# Design review: a nanobody against a stress-response A/B barrel protein

Target, a stress-response A/B barrel domain-containing protein from Ignatzschineriaceae: MVKHIVLVRFKKETSQAAIRAIFEKIRALESVLPTMQSFDYGLYNGAEARYKGFDYAFYMTFNNAQERDEYLVHPEHVKVGTELRSMLDPEGSESFFAFDYDTDLL

Starting nanobody (VHH): EVQLVESGGGLVQPGRSLTLSCAASGFTVSDYVMGWYRQAPGKQRELVAAIFNGAIYYADSVKGRFTISRDNAKNSIYLQMNSLRPEDTALYYCARIPTFASSDPPVWGQGTQVTVSS

Predicted structure:
Amino acid sequence: MVKHIVLVRFKKETSQAAIRAIFEKIRALESVLPTMQSFDYGLYNGAEARYKGFDYAFYMTFNNAQERDEYLVHPEHVKVGTELRSMLDPEGSESFFAFDYDTDLL
Amino acid sequence: EVQLVESGGGLVQPGRSLTLSCAASGFTVSDYVMGWYRQAPGKQRELVAAIFNGAIYYADSVKGRFTISRDNAKNSIYLQMNSLRPEDTALYYCARIPTFASSDPPVWGQGTQVTVSS
């Protein structure tokens, strides 16, 4: 099973309503990508200082890497991803981090 | 410097074939979702095909006629266009497509014109 984890930092002026709206658009991808499972998101709530200043995370699961890769090439995912990236601060690699792992590999 | 250079466009008659090529420099194409977009006059740019590892997407309008492929040794992607129609006339762009799997920004080529006309 492949776990897809994304950490983000939104622009300072971004409202909670706008943040919820973009994450719900990502959740809605389940309707066109049935291989996308277990989607969830939330605000950082660690006991220690935030890692690299990320504020939010989301994750989803796929049965395997092929299903994850099919999600990545899908135009609806690309559209939502473009919208999300336009909301990030400082609009670069330091405001977005993706980490995937396969629970079947060790 | 990150760069994409398209080639292979031209004027062809309906029913003929063309192969578009896109050579990448400054990054490894197999690490990214790569794709072909097209934009006809007065139309919005549309995704035609995308490839990442073993996963491929095609727009419905080109399924069965167009084939995207990747050559890692040449760090290139291709679009084989068969059974071309007048409605395939457009400026075709190669792109590195931003995804949730990568923090890297989009990269666009300059475009190559395909004109299908009798």

The site lay mainly on the target's helices from Gln66 to Arg85, together with nearby strand residues such as Phe58 and Phe96. The nanobody's CDR2 covered the patch around target Asp69, Leu72 and Val73, while CDR3 reached toward His77, Arg85 and the strands.

Every structure and binding effect described here came from computation, and none was measured in an experiment. Each step made one or more replacements in the parent, the best design up to that point. Numbering is sequential along each chain and follows no antibody scheme. Replaced residues are always the binder's.

## 1. Ser102Asn

Ser102 in CDR3 made a backbone hydrogen bond to target Arg85. With asparagine, predicted affinity was higher, and this design became the parent. Asn102 only grazed target Arg85 and Phe96 in this model, so the contacts did not explain the gain.

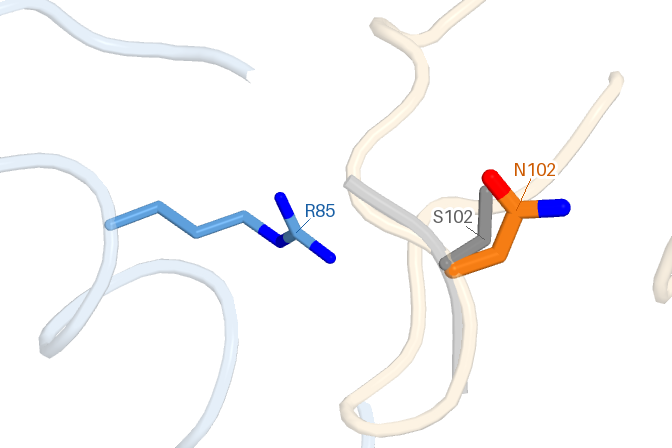
Ser102Asn beside target Arg85, with the old side chain in gray, the new one in orange and the target in blue. Throughout, dashed lines are the polar contacts of just the one model drawn; the text goes by what most predictions agree on, which may be fewer bonds.

## 2. Thr99Ser

Thr99 in CDR3 rested against target His77 and made a backbone hydrogen bond to Arg85. Serine came out behind in the prediction and was dropped. It kept only faint contact with target Leu72, His77 and Phe96. Threonine's methyl group probably helped seat the loop against the helix.

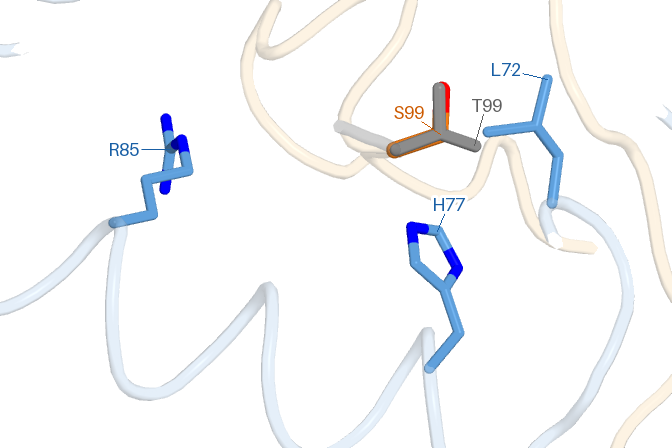
Thr99Ser with target Leu72, His77 and Arg85.

## 3. Phe52Asn

The ring of Phe52 in CDR2 lay against target Asp69 and Leu72. Predicted affinity was far lower with asparagine, and the parent stayed. Asn52 bonded to the backbone of target Asp69 and touched Val73, but three binder neighbors lost contacts: Val33 with Leu72, Asn53 with Asp69 and Ala55 with Val73. A short polar side chain may have offered too little hydrocarbon to support this patch.

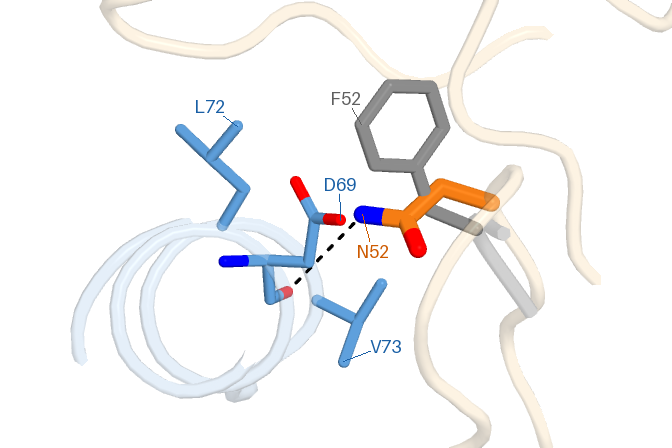
Phe52Asn with target Asp69, Leu72 and Val73.

## 4. Tyr57Leu + Pro98Trp + Ala101Ile

Tyr57 in CDR2 covered target Val73 and Pro75, while in CDR3 Pro98 met Arg85 and Ala101 met Leu72. The combination was computed to be unfavorable and was not kept.

Leu57 added target His74, Trp98 spread over Gly81, Arg85, Leu88 and Phe96, and Ile101 stayed on Leu72. However, binder Phe100 lost its backbone hydrogen bond to target His77 and its contact with Val80. Extra bulk on either side may have displaced it.

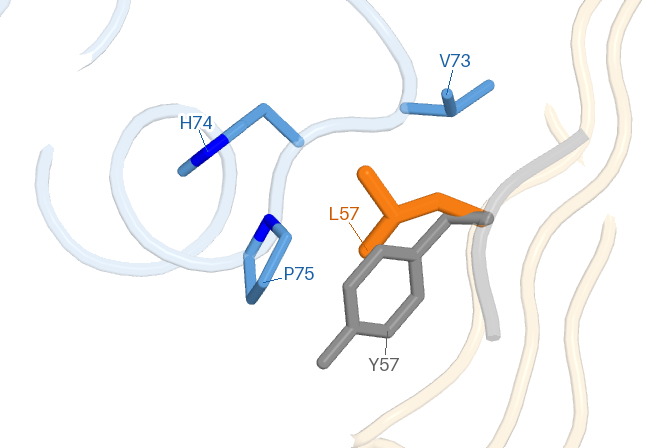
Tyr57Leu with target Val73, His74 and Pro75.

## 5. Phe52Leu + Pro98Ala + Phe100Leu

Phe52 touched target Asp69 and Leu72, and Pro98 touched Arg85. Phe100 in CDR3 filled a largely hydrophobic target pocket whose lining included Ile26, Phe58, Tyr71, His77, Leu84 and Phe96. The three smaller residues came out ahead in the prediction and were carried forward.

Leu52 and Ala98 kept their predecessors' partners. Leu100 touched less of the pocket, but its backbone now bonded to target His4 as well as His77. A smaller side chain may have let the loop settle into better hydrogen-bonding geometry, although no replacement was tested alone.

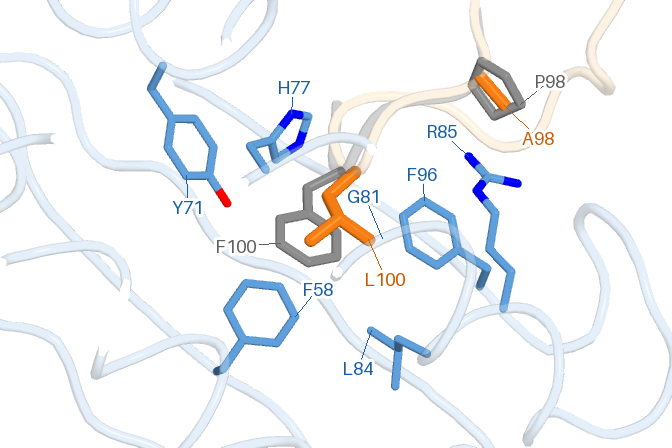
Phe100Leu and Pro98Ala with target residues including Phe58, His77, Arg85 and Phe96.

## 6. Val33Asp + Leu52His + Ala55Asn

Val33 in CDR1 sat on target Leu72 and Val73. In CDR2, Leu52 met Asp69 and Leu72, and Ala55 met Asp69, Glu70 and Val73. The variant ranked far worse and was discarded. It could not be placed reliably on the target, so its contacts were unknown. Putting three polar groups against a partly hydrophobic patch plausibly cost too much in lost hydration.

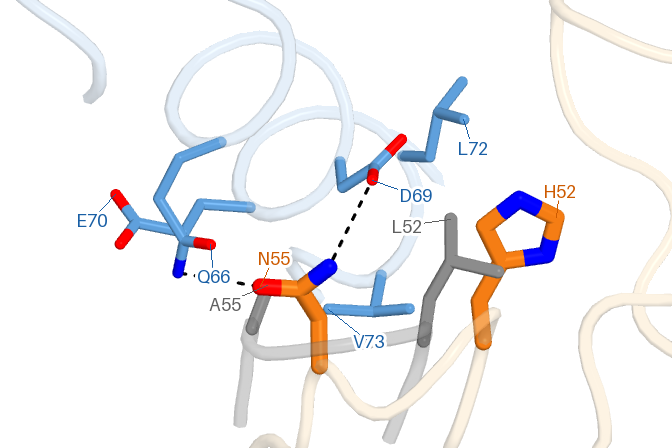
Ala55Asn and Leu52His with target Gln66, Asp69, Glu70, Leu72 and Val73.

## 7. Asn53Gly + Leu100Met

Asn53 in CDR2 hydrogen-bonded to target Asp69, and Leu100 lay among Phe58, His77, Gly81 and Phe96. Predicted affinity was about the same, so the parent was retained.

Gly53 made no lasting contact. Met100 preserved the backbone bonds to target His4 and His77 and reached Ile26, Val80 and Leu84. Either both replacements were nearly neutral or their effects canceled.

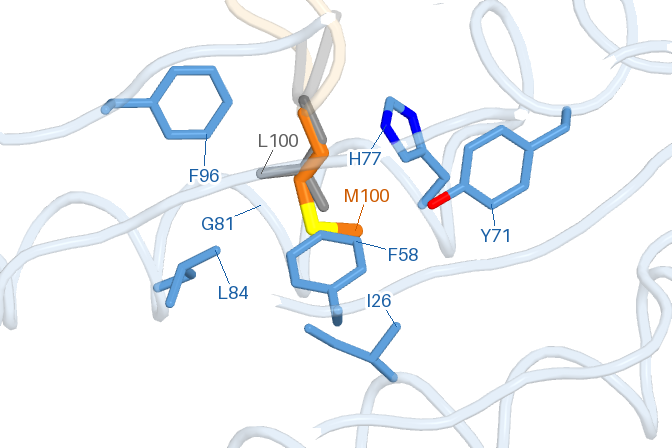
Leu100Met with target residues including Ile26, Phe58, His77 and Leu84.

## 8. Asn102Pro

In the model of this parent, Asn102 made a backbone hydrogen bond to target Arg85. Proline was computed to be strongly unfavorable and was rejected. Pro102 leaned on the target's Ala98 without making that bond, and binder Ser103 lost contact with target Ser93. Proline restricts the backbone and has no amide hydrogen, either of which could have disturbed this stretch of loop.

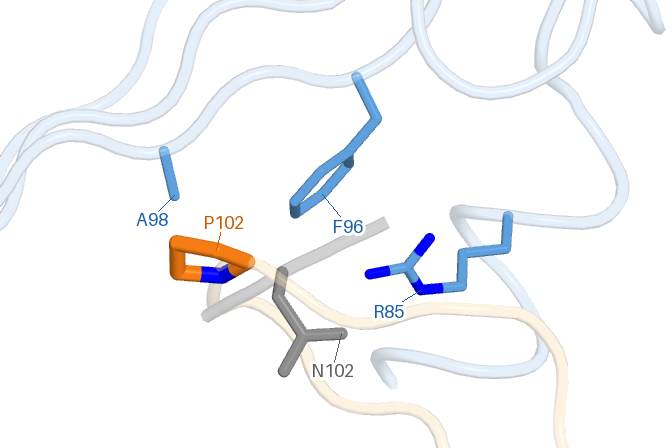
Asn102Pro with target Arg85, Phe96 and Ala98.

## 9. Asn53Ile + Tyr57Lys + Ser103Asp

Asn53 bonded to target Asp69, Tyr57 lay over Val73 and Pro75, and Ser103 in CDR3 touched Ser93 and Phe96. This design fell far behind the parent in the prediction, and no dependable binding geometry emerged. New charges beside the target's nonpolar Val73, Pro75 and Phe96 were one possible cause.

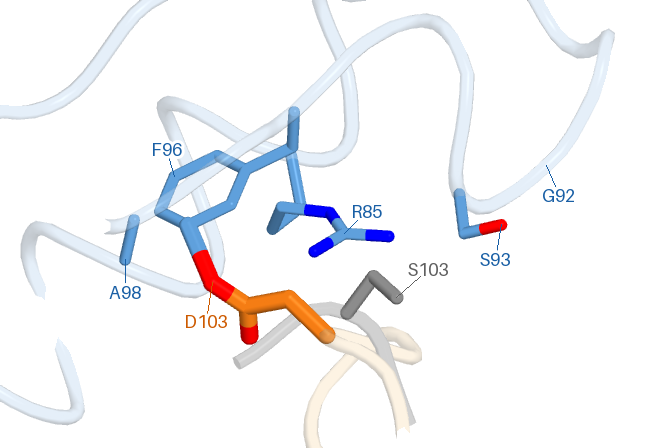
Ser103Asp with target Arg85, Gly92, Ser93, Phe96 and Ala98.

## 10. Asn53His

Asn53 contributed a hydrogen bond to target Asp69. Histidine ranked about level with the parent and was not adopted. His53 bonded to the same aspartate, and binder Ala50 gained contact with target Val73. One hydrogen-bond donor apparently served as well as the other.

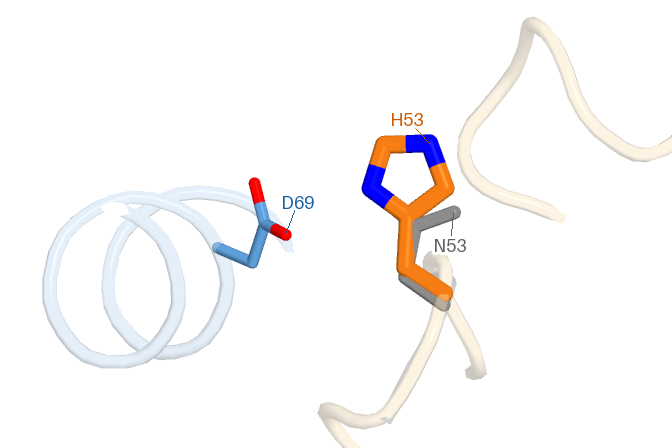
Asn53His with target Asp69.

## 11. Tyr57Phe + Ala101Ile + Asp104Tyr

Tyr57 contacted target Val73 and Pro75, Ala101 contacted Leu72, and Asp104 in CDR3 only brushed Arg85. Predicted affinity was much lower, and the parent stood.

The new residues kept similar partners, but other CDR3 contacts gave way. Binder Leu100 and Asn102 lost their backbone bonds to target His4 and Arg85, respectively, and Ser103 left target Ser93. Ala101Ile had also accompanied a lost backbone bond in step 4, which suggested crowding at 101 without establishing it.

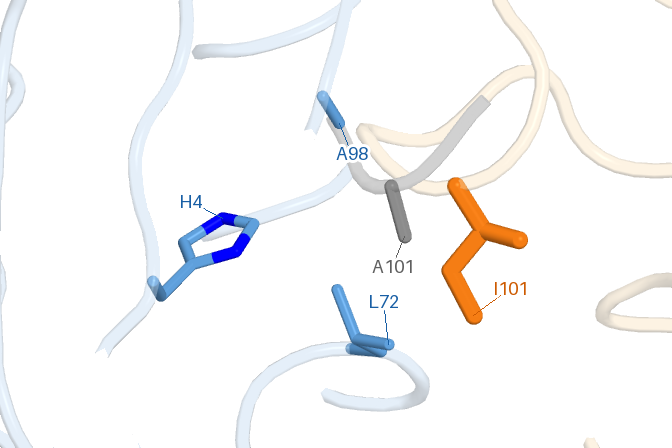
Ala101Ile with target His4, Leu72 and Ala98.

## 12. Leu52Phe + Leu100Phe + Asn102Ser

Leu52 touched target Asp69 and Leu72, Leu100 bonded through its backbone to His4 and His77, and Asn102 did so to Arg85. Restoring the three starting residues ranked worse, and the parent was kept.

Phe52 and Ser102 made the same contacts as the residues they replaced. Phe100 again touched more of the pocket while lacking the bond to target His4. This fitted the idea that backbone placement mattered more than broad side-chain contact, though undoing step 1 could also have explained the loss.

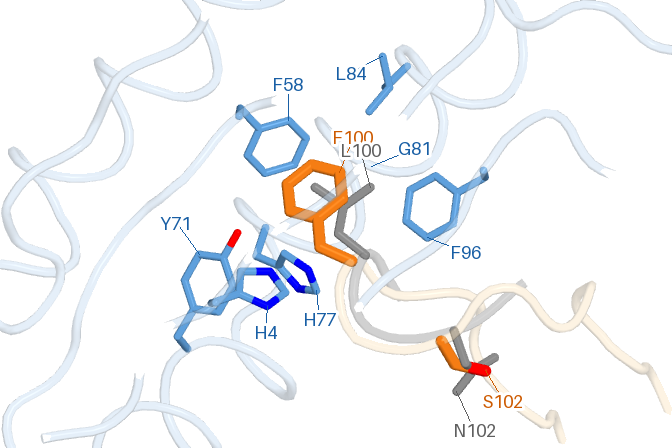
Leu100Phe and Asn102Ser with target residues including His4, Phe58, His77 and Phe96.

## 13. Leu100Val

Leu100 occupied the pocket, with its backbone held by target His4 and His77. Valine lowered predicted affinity and was set aside. Val100 touched target Tyr71, His77 and Phe96 but made neither hydrogen bond, and binder Ser103 lost target Ser93. Shorter and branched next to the backbone, valine probably could not fill the pocket while keeping the loop in position.

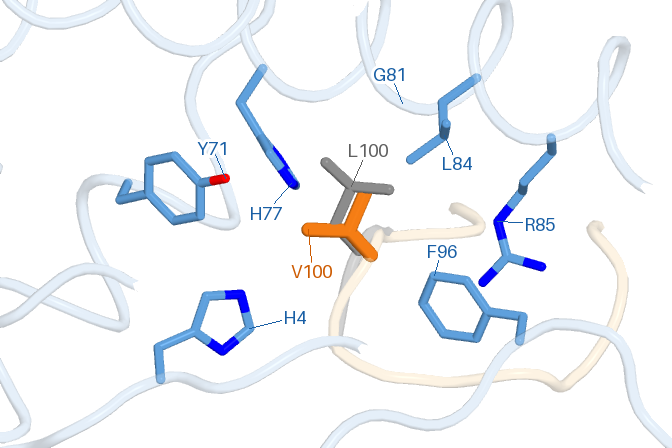
Leu100Val with target residues including His4, Tyr71, His77 and Phe96.

## 14. Ile51Phe + Thr99Val

Ile51 in CDR2 scarcely reached target Val73, while Thr99 lay on His77 with a backbone bond to Arg85. The pair was computed to be roughly neutral and was not carried forward.

Phe51 remained peripheral, and Val99 kept threonine's contacts and added target Leu72. Binder Ser103 gained target Gly92, while binder Val33 lost Leu72. Taken with step 2, this suggested that the branched shape at 99 mattered more than the hydroxyl.

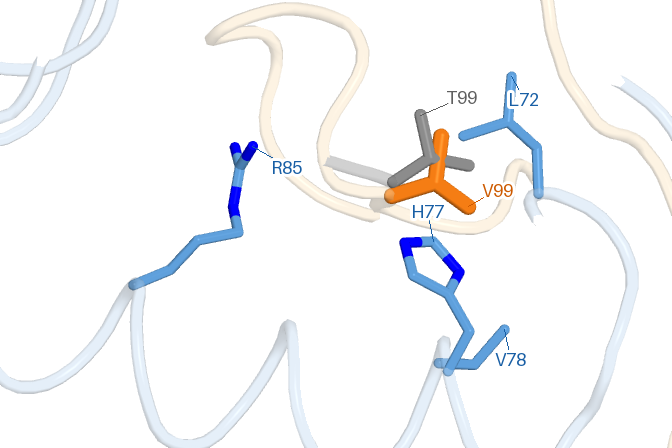
Thr99Val with target Leu72, His77, Val78 and Arg85.

## 15. Leu52Lys + Tyr57Ile + Thr99Glu

Leu52 rested on target Asp69 and Leu72, Tyr57 on Val73 and Pro75, and Thr99 on His77. The prediction put this variant far behind, leaving the parent unchanged.

Lys52 and Ile57 kept those partners. Glu99 retained the backbone bond to target Arg85 but left His77, and binder Gly54 lost a backbone bond to target Gln66. A long, charged glutamate was probably a poor substitute for compact threonine, though the other replacements may have contributed.

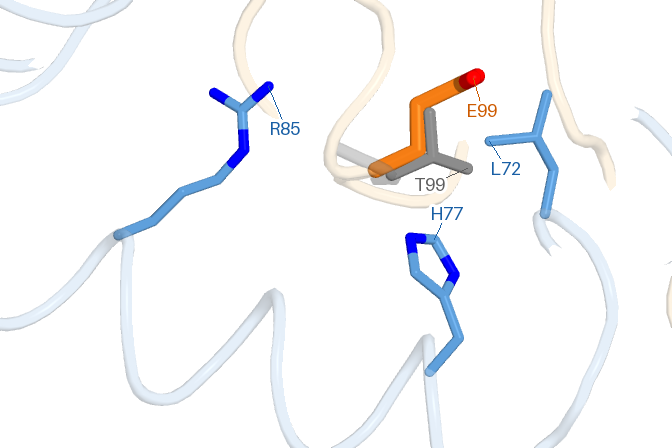
Thr99Glu with target Leu72, His77 and Arg85.

## 16. Leu52Lys + Ala101Gly

Leu52 and Ala101 both touched target Leu72, and Leu52 also met Asp69. The pair was computed to be favorable and became the parent.

Lys52 lay against target Asp69, Gly101 only skimmed the target's His4, Leu72 and Ala98, and binder Ala50 gained contact with Val73. Lysine may have complemented the acidic patch, although no salt bridge was seen, and glycine may have eased the turn beside binder Leu100. Neither could be credited alone, but Lys52 by itself now seemed an unlikely explanation for step 15.

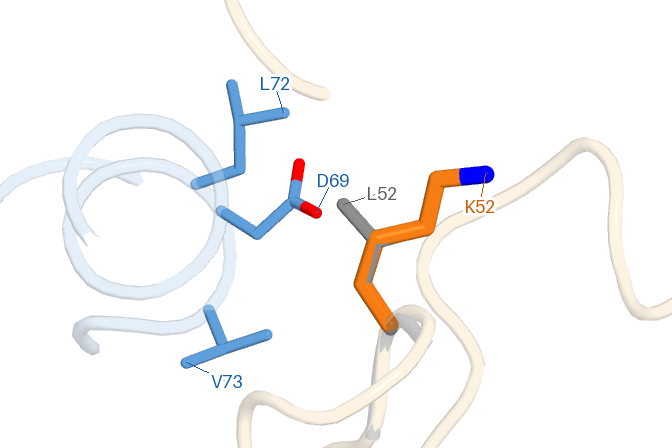
Leu52Lys with target Asp69, Leu72 and Val73.

## 17. Ala55Tyr

Ala55 nestled among target Asp69, Glu70 and Val73. Tyrosine ranked far worse and was dropped. Tyr55 touched target Gln66 and Asp69, while binder Gly54 lost its bond to Gln66, Ala50 lost Val73, and even Leu100 in CDR3 lost Leu84. The ring was probably too large for the space and shifted the nanobody.

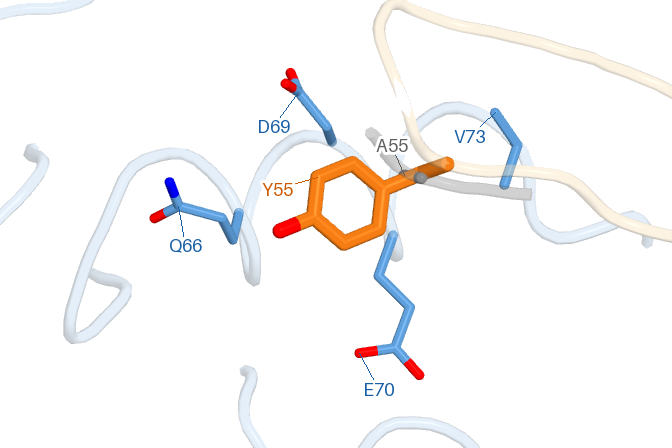
Ala55Tyr with target Gln66, Asp69, Glu70 and Val73.

## 18. Lys52Phe + Asn102Ser

Lys52 contacted target Asp69, and the backbone of Asn102 bonded to Arg85. With both starting residues back, predicted affinity was lower, and the parent stayed.

Phe52 regained target Leu72 and Ser102 kept the Arg85 bond. However, binder Ser103 and Asp104 lost the backbone bonds to Arg85 that they made in this parent, and Leu100 lost target Leu84. In line with step 1, Asn102 may have helped indirectly by shaping the loop.

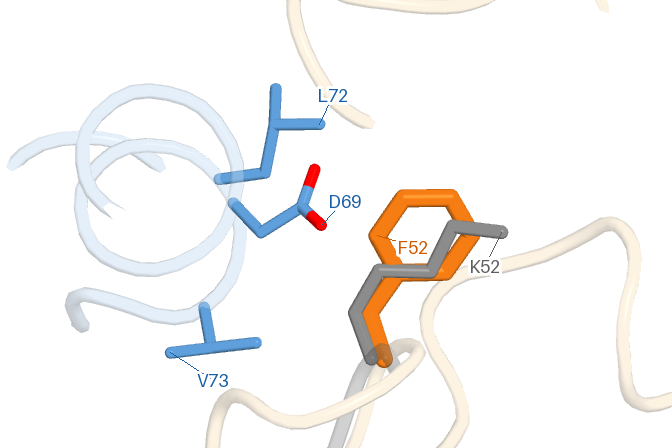
Lys52Phe with target Asp69, Leu72 and Val73.

## 19. Val33Ile + Leu100Asn + Asp104Ile

Val33 touched target Leu72 and Val73, Leu100 sat in the pocket, and Asp104 made a backbone bond to Arg85. The design came out far behind in the prediction and was rejected. Its position on the target was too uncertain to assign contacts. Placing a polar amide in the hydrophobic pocket was a plausible cause, but it was not tested separately.

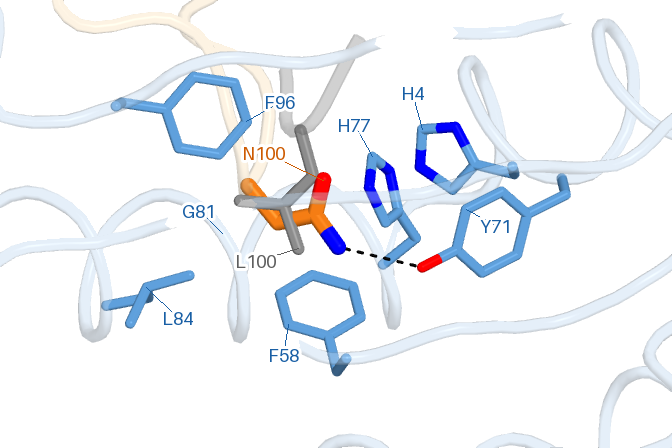
Leu100Asn with target residues including His4, Phe58, His77 and Phe96.

## The resulting design

The best design came from step 16 and ranked far better than the starting nanobody, with a confidently predicted interface. It carried Phe52Lys + Pro98Ala + Phe100Leu + Ala101Gly + Ser102Asn, accumulated in steps 1, 5 and 16.

Its sequence: EVQLVESGGGLVQPGRSLTLSCAASGFTVSDYVMGWYRQAPGKQRELVAAIKNGAIYYADSVKGRFTISRDNAKNSIYLQMNSLRPEDTALYYCARIATLGNSDPPVWGQGTQVTVSS

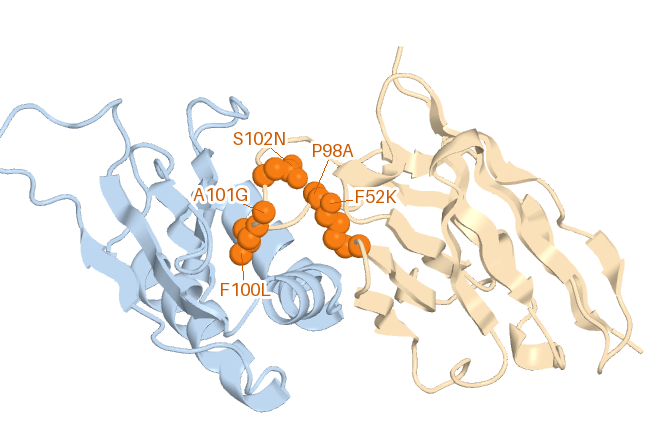
The whole final complex, with the target in pale blue, the binder in pale orange and side chains that differ from the start as orange spheres.

## What this target wants from a binder

The predictions favored a CDR3 that placed a hydrophobic side chain in the pocket by target Phe58 and Phe96 while its backbone bonded to His4, His77 and Arg85. Leucine suited binder position 100, with methionine a possible alternative. Valine ranked worse, and phenylalanine's wider contact brought no evident advantage. Around it, the favored loop had small residues at 98 and 101, branched threonine or perhaps valine at 99, and asparagine at 102.

On the neighboring helical patch, the favored binder covered target Leu72, Val73 and Pro75 with the nonpolar surfaces of Val33, Leu47, Ala50 and Tyr57. Facing target Asp69, it had a small residue at 55 and a side chain with substantial hydrocarbon at 52, either lysine or leucine. Position 53 accepted asparagine or histidine.

The clearest things to avoid, each computed to be strongly unfavorable alone, were asparagine at binder position 52, tyrosine at 55 and proline at 102. Combined replacements also argued, less firmly, against bulk at 98 and 101, glutamate at 99, and polar groups in the pocket or over target Val73. Overall, the predictions favored side chains that preserved the loops' backbone hydrogen bonds over those that simply touched more of the target.